# Shaping a minibinder interface on the cupin protein WbuC

A protein surface that mixes small side chains, exposed backbone and charged groups poses a problem of fit. A binder must cover the nonpolar patches closely while leaving each polar group either a partner or access to water. Here the surface belongs to the cupin fold metalloprotein WbuC, and the binder is a helical minibinder of 90 residues.

Target sequence: MSRVELINQAMLAELSAGAASSPRLRKNLNFHPANESPCHRMLNALQPGTYVQPHCHTEAGKDESIVVLSGKFGCLIFDEAGKVIQACTLQAGGENSGINIPLGVFHSLVALAPDSVFFESKQGPWSPLAEHERGAWAPREGEAGWQDYLAFMLSHF

Starting binder sequence: EYFQERMARKLNEGLAEAGLGSVDEDEDIFQMSTDDKVKLFEVAVEAFEEVANDPEASPLDREYAATNAERNRKYLERDLRGRAREAAAR

Computed backbone of the complex, before any changes:
């Protein structure tokens, strides 16, 4: 069904270009053939200005690994009250190339460089976040205050 | 008005004027022709530049818009070179 594809500079650049022309400033490329697939593997491109609401995953198998392929990300870990308990930078070839995020751990990412891309893997099927999986202390995408909250997150880096 | 909502509206208006689909309909950039990508990035540059130069926009919005206008301009220049190479190869 699928043929061998290289994850190469051209693929990363094209995905980052798609992110740059998207209103959310991000774009993903799924290697799995459908949302119902049991193994999700994807690329996510973010440009500076992308807001990812702090969130966690609580369903069995939805713990995830993230490995940065280009650019640079700031990763924040929150407690359940929204206090930042860890901040780290992720960059290919840097001190930290990726992060493994267990179930129930609230986190978010910010793009610290243009054309930032990470690889992500987690169990399918895809499902929308439950309300308790969203960081209630933080605005949703597009809600009043999201830009100030993004600035708050960026201030850790 | 939120930056993402403003930008979605401006991009969709420009894409419609150019005869392309809206960004909310998940245009797959990997399947677009070079000519269509040039149009996409021209629209995006204009939309972001409008916000970047709007004195009524917040300083943060202007900064994000300026950064993203420059990113889209970079990709526009890439694809203009690609189109020129395709034309020369014919």

All structures are computed rather than measured, as is every verdict on whether a mutation strengthens, weakens or maintains binding. Each round makes one mutation in the current lead, the best design so far, and compares the variant with it.

## Helix 2 and its neighbour on the target helix

Round 1 tests L40F, and predicted binding is greatly reduced. Leu40, in binder helix 2, rests against target Ser21. The phenylalanine variant cannot be placed reliably on the target, so its contacts are unknown, but a rigid aromatic ring may be too bulky for the space that leucine fills.

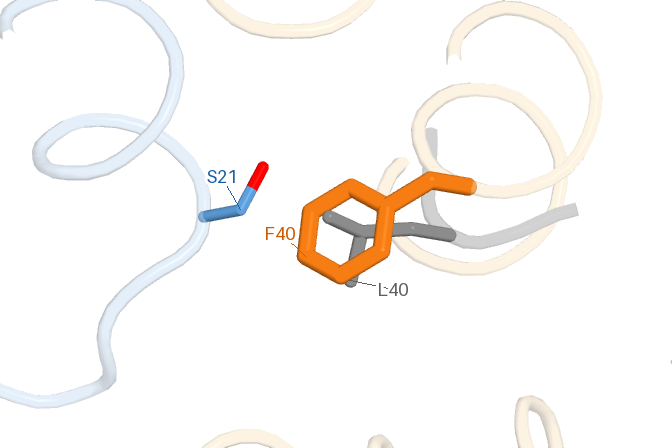
L40F beside target Ser21, with the old side chain in gray, the new one in orange and the target in blue. Each close-up shows one of several predicted models, with close polar atoms joined by dashes; only those that persist from model to model count as bonds in the text.

In round 2, N72A gives a poorer predicted binder. Asn72, in binder helix 3, lies against target Ala20 and hydrogen-bonds to its backbone. The variant has no dependable modelled position, but a methyl side chain cannot form that bond, which plausibly accounts for the loss.

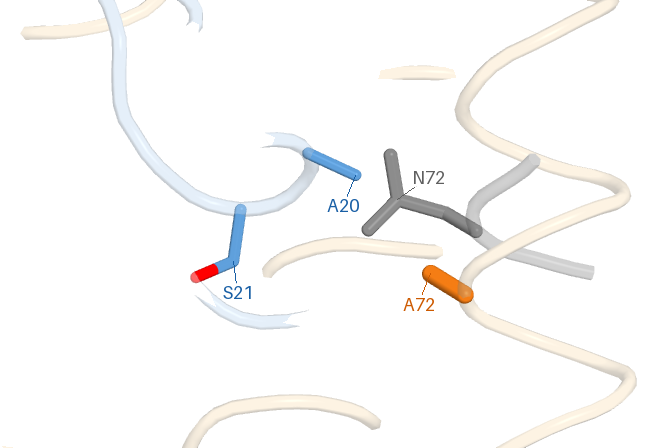
N72A with target Ala20 and Ser21.

Round 3 introduces K37M, and predicted affinity decreases sharply. Lys37 of binder helix 2 forms a salt bridge with target Glu14. Methionine offers a similarly long, flexible chain without the charge. How this variant would sit is uncertain, though the result suggests that length alone cannot replace the ion pair.

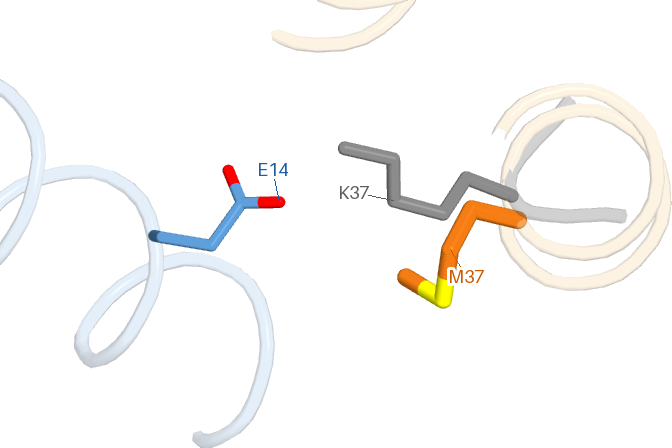
K37M near target Glu14, with the variant overlaid on the earlier design's pose.

F41A, in round 4, is predicted to be strongly deleterious. Phe41 of binder helix 2 covers target Ala17 and Ser21, small residues that let a broad ring approach closely. No reliable complex emerges with alanine, which probably leaves a gap over this part of the target helix.

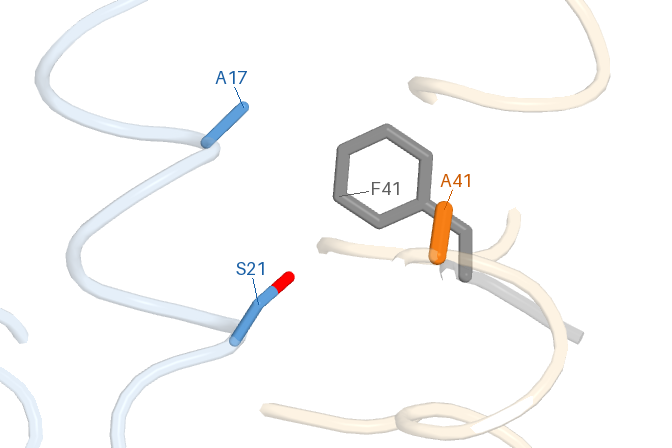
F41A with target Ala17 and Ser21.

Round 5 tries K37N, and predicted binding is reduced. Asparagine is polar, but it is short and neutral and cannot reproduce the salt bridge from binder Lys37 to target Glu14. Its placement is unresolved, so the contacts do not explain why it costs less than methionine. Both replacements nevertheless point to a role for the positive charge.

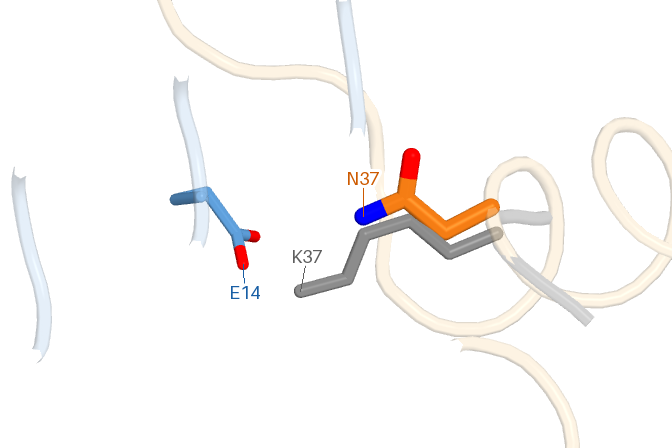
K37N near target Glu14, with the variant superimposed on the earlier design's pose.

With A44D in round 6, predicted affinity decreases greatly. Ala44 of binder helix 2 sits against target Ser21, as do binder Leu40 and Phe41. The variant's binding geometry is uncertain, but aspartate would bring extra bulk and a charge that is costly to remove from water. The starting design remains the current lead.

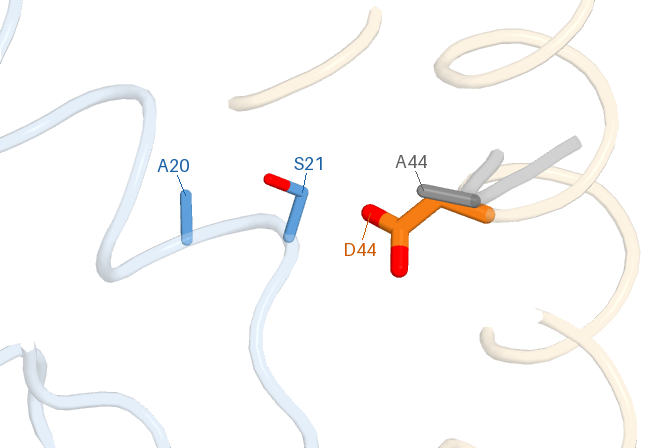
A44D beside target Ala20 and Ser21, with the variant overlaid on the earlier design's pose.

## The binder's amino terminus

Round 7 makes Y2S, and predicted binding is greatly improved. Tyr2, just ahead of binder helix 1, lies across target Gly142, Glu143 and Ala144, whereas serine only grazes Gly142. Elsewhere, binder Asn68 gains a hydrogen bond to the backbone of target Pro48. One interpretation is that removing the ring lets the binder settle more favorably, so a side chain that touches the target is not necessarily helping. Y2S is carried forward in the current lead.

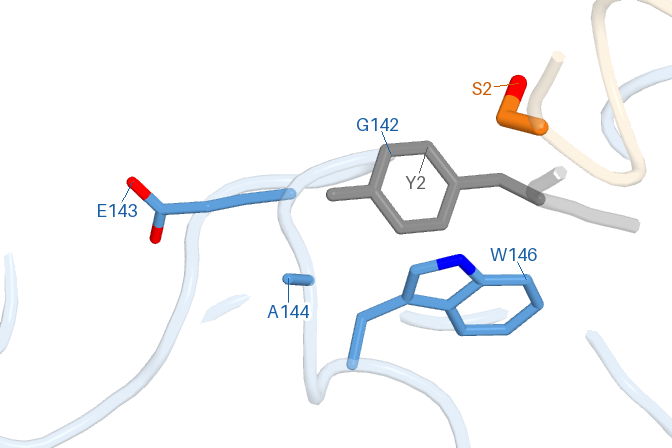
Y2S with target Gly142, Glu143, Ala144 and Trp146.

## Polar contacts along helix 3

In round 8, R78K yields a much poorer predicted binder. Binder Arg78 forms a salt bridge with target Glu14, while lysine finds no lasting contact. Binder Gln4 also loses its contact with target Arg24, and binder Tyr64 and Asn68 lose theirs with target Pro48. A hydrogen bond gained between binder Asp61 and target Gln147, and new packing of binder Arg71 against target Ala20, do not compensate. Since the charge is conserved, arginine's reach and broad guanidinium group seem to matter.

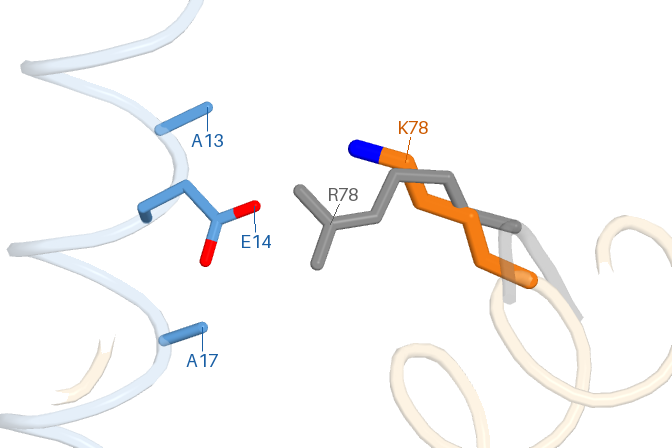
R78K with target Ala13, Glu14 and Ala17.

Round 9 examines Y75M, which is predicted to be highly deleterious. Binder Tyr75 contacts target Ala13, Ser16, Ala17 and Asp115, and hydrogen-bonds to that aspartate. The methionine variant cannot be positioned with confidence. It lacks both the ring and the hydroxyl, so this round cannot separate their contributions.

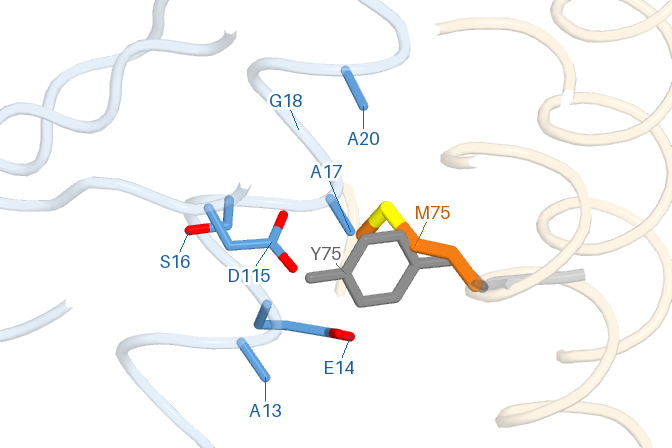
Y75M among target Ala13, Ser16, Ala17 and Asp115, with the variant superimposed on the earlier design's pose.

## The outer ends of helices 1 and 3

Q4S is the mutation in round 10, and predicted affinity decreases steeply. Gln4 of binder helix 1 packs against target Arg24 and Trp146. Serine makes only glancing contact with these and with target Pro23 and Glu141. It preserves polarity but appears too short to fill the space.

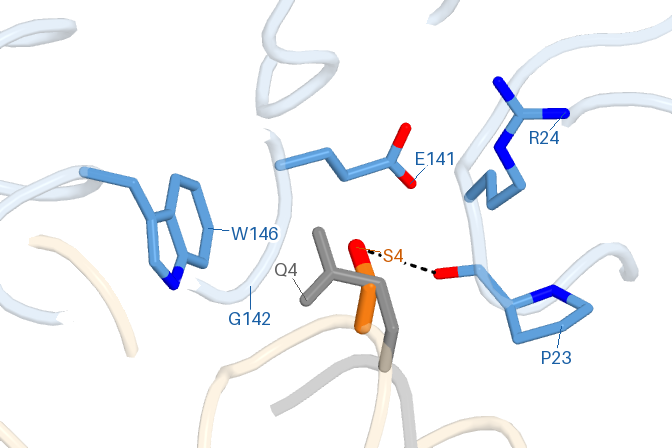
Q4S with target Pro23, Arg24, Glu141 and Trp146.

Round 11 tests R85E, and predicted binding is reduced. At this position, late in binder helix 3, neither arginine nor glutamate touches the target consistently, so the contacts do not explain the result. Reversing the charge might alter longer-range electrostatics or the binder's own stability. The current lead keeps Arg85.

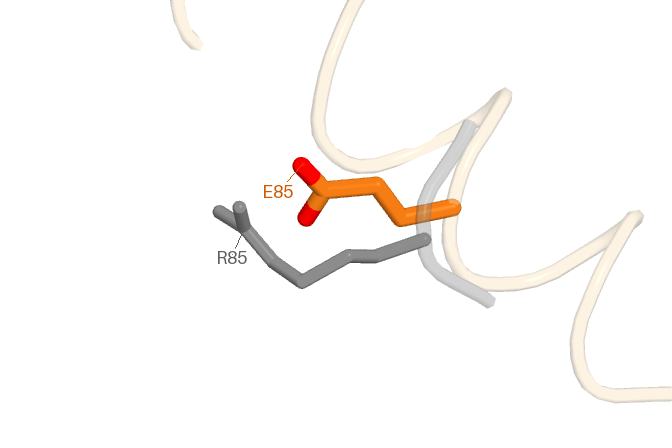
R85E, with no target residue near enough to be drawn.

## The loop between helices 1 and 2

In round 12, V23S is predicted to be strongly deleterious. Binder Val23 leans on target Pro23, and serine retains that contact. However, binder Gln4 loses its packing against target Arg24, as does binder Ile29 against target Gly18. A branched, nonpolar side chain probably suits the proline ring better and may help hold the loop in place.

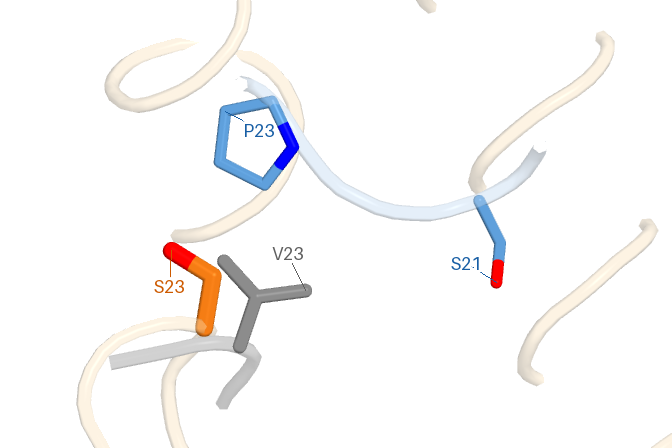
V23S beside target Ser21 and Pro23.

Round 13 introduces E27L, and predicted affinity increases. Both glutamate and leucine at binder position 27 make only marginal contact with the target's Lys27, so the contacts offer no clear explanation. The result does show that an acidic residue near a lysine need not be the favored choice. E27L joins Y2S in the current lead.

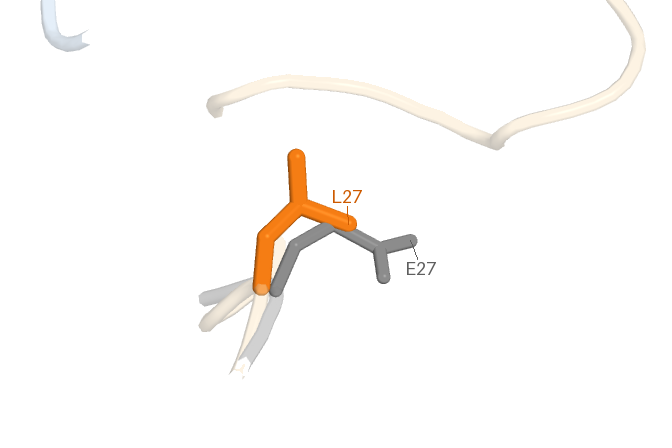
E27L, with no target residue close enough to appear.

## The early turns of helix 3

With Y64R in round 14, predicted binding is essentially unchanged. Binder Tyr64 lies against target Pro48, Gly49 and Leu150, whereas arginine merely brushes target Gly49, Trp146, Gln147 and Leu150. A salt bridge between binder Lys74 and target Asp115 also disappears. The neutral result suggests that the aromatic ring is dispensable, but the mutation is not carried forward.

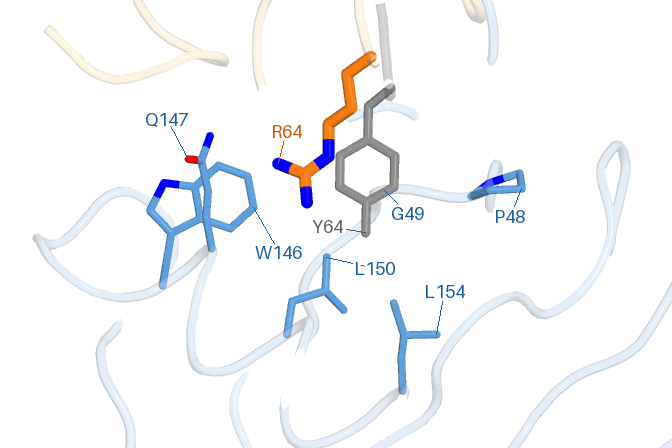
Y64R with target Pro48, Gly49, Trp146, Gln147 and Leu150.

Round 15 tries Y64L, which gives a better predicted binder. Leucine keeps tyrosine's contact with target Gly49 and exchanges target Pro48 and Leu150 for Leu25. Since replacing the ring with arginine is neutral, the gain probably comes from the fit of a compact hydrocarbon side chain against that target leucine. Y64L is retained.

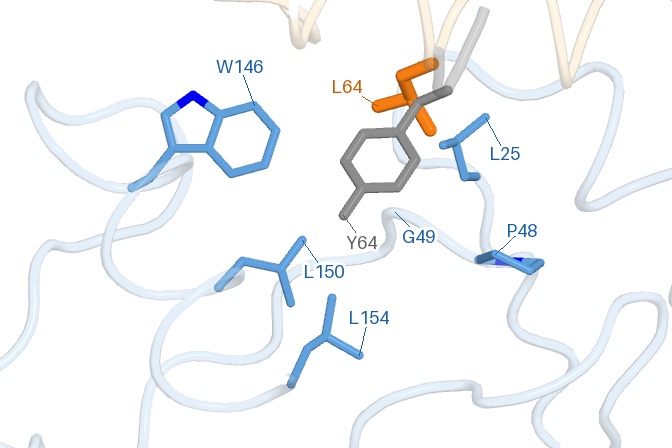
Y64L with target Leu25, Pro48, Gly49 and Leu150.

## The interface as a whole

The best design overall combines Y2S, E27L and Y64L. Its predicted binding is greatly improved over the start, and its interface is modelled with confidence.

Final binder sequence: ESFQERMARKLNEGLAEAGLGSVDEDLDIFQMSTDDKVKLFEVAVEAFEEVANDPEASPLDRELAATNAERNRKYLERDLRGRAREAAAR

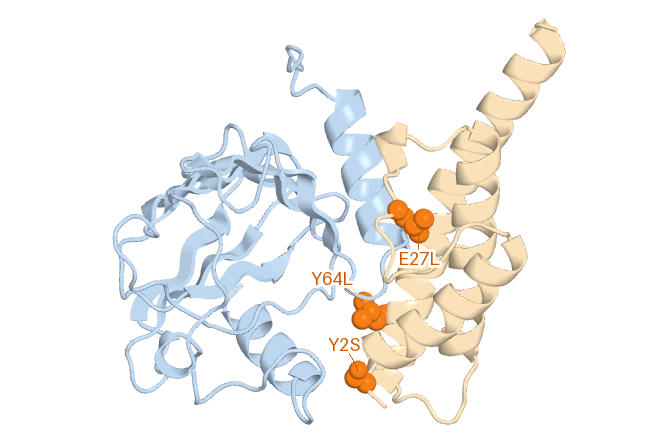
The final complex, with the target in pale blue, the binder in pale orange and the side chains changed by Y2S, E27L and Y64L as orange spheres.

The predictions favor a binder that fits closely over target Ala17 and Ser21, using leucine at binder position 40, an aromatic ring at 41 and a small, uncharged residue at 44. Around this patch they favor specific polar partners: binder Lys37 and Arg78 for target Glu14, binder Asn72 for the backbone of target Ala20, and binder Tyr75 for target Asp115.

Further along the surface, nonpolar side chains are preferred, with binder Val23 on target Pro23 and binder Leu64 on target Leu25 and Gly49. Binder position 4 appears to need glutamine's reach toward target Arg24 and Trp146, while position 2 does better with a small serine than with tyrosine. Leucine is favored over glutamate at binder position 27, although its hydrogen bond to target Lys27 in the final model uses the backbone and is also present at the start.

The changes to avoid, according to these predictions, are adding bulk or charge against target Ser21, trimming well-fitted side chains, making binder position 23 polar, and reversing the charge at binder position 85. The partners of target Glu14 are best preserved, since even exchanging arginine for lysine sharply lowers predicted affinity.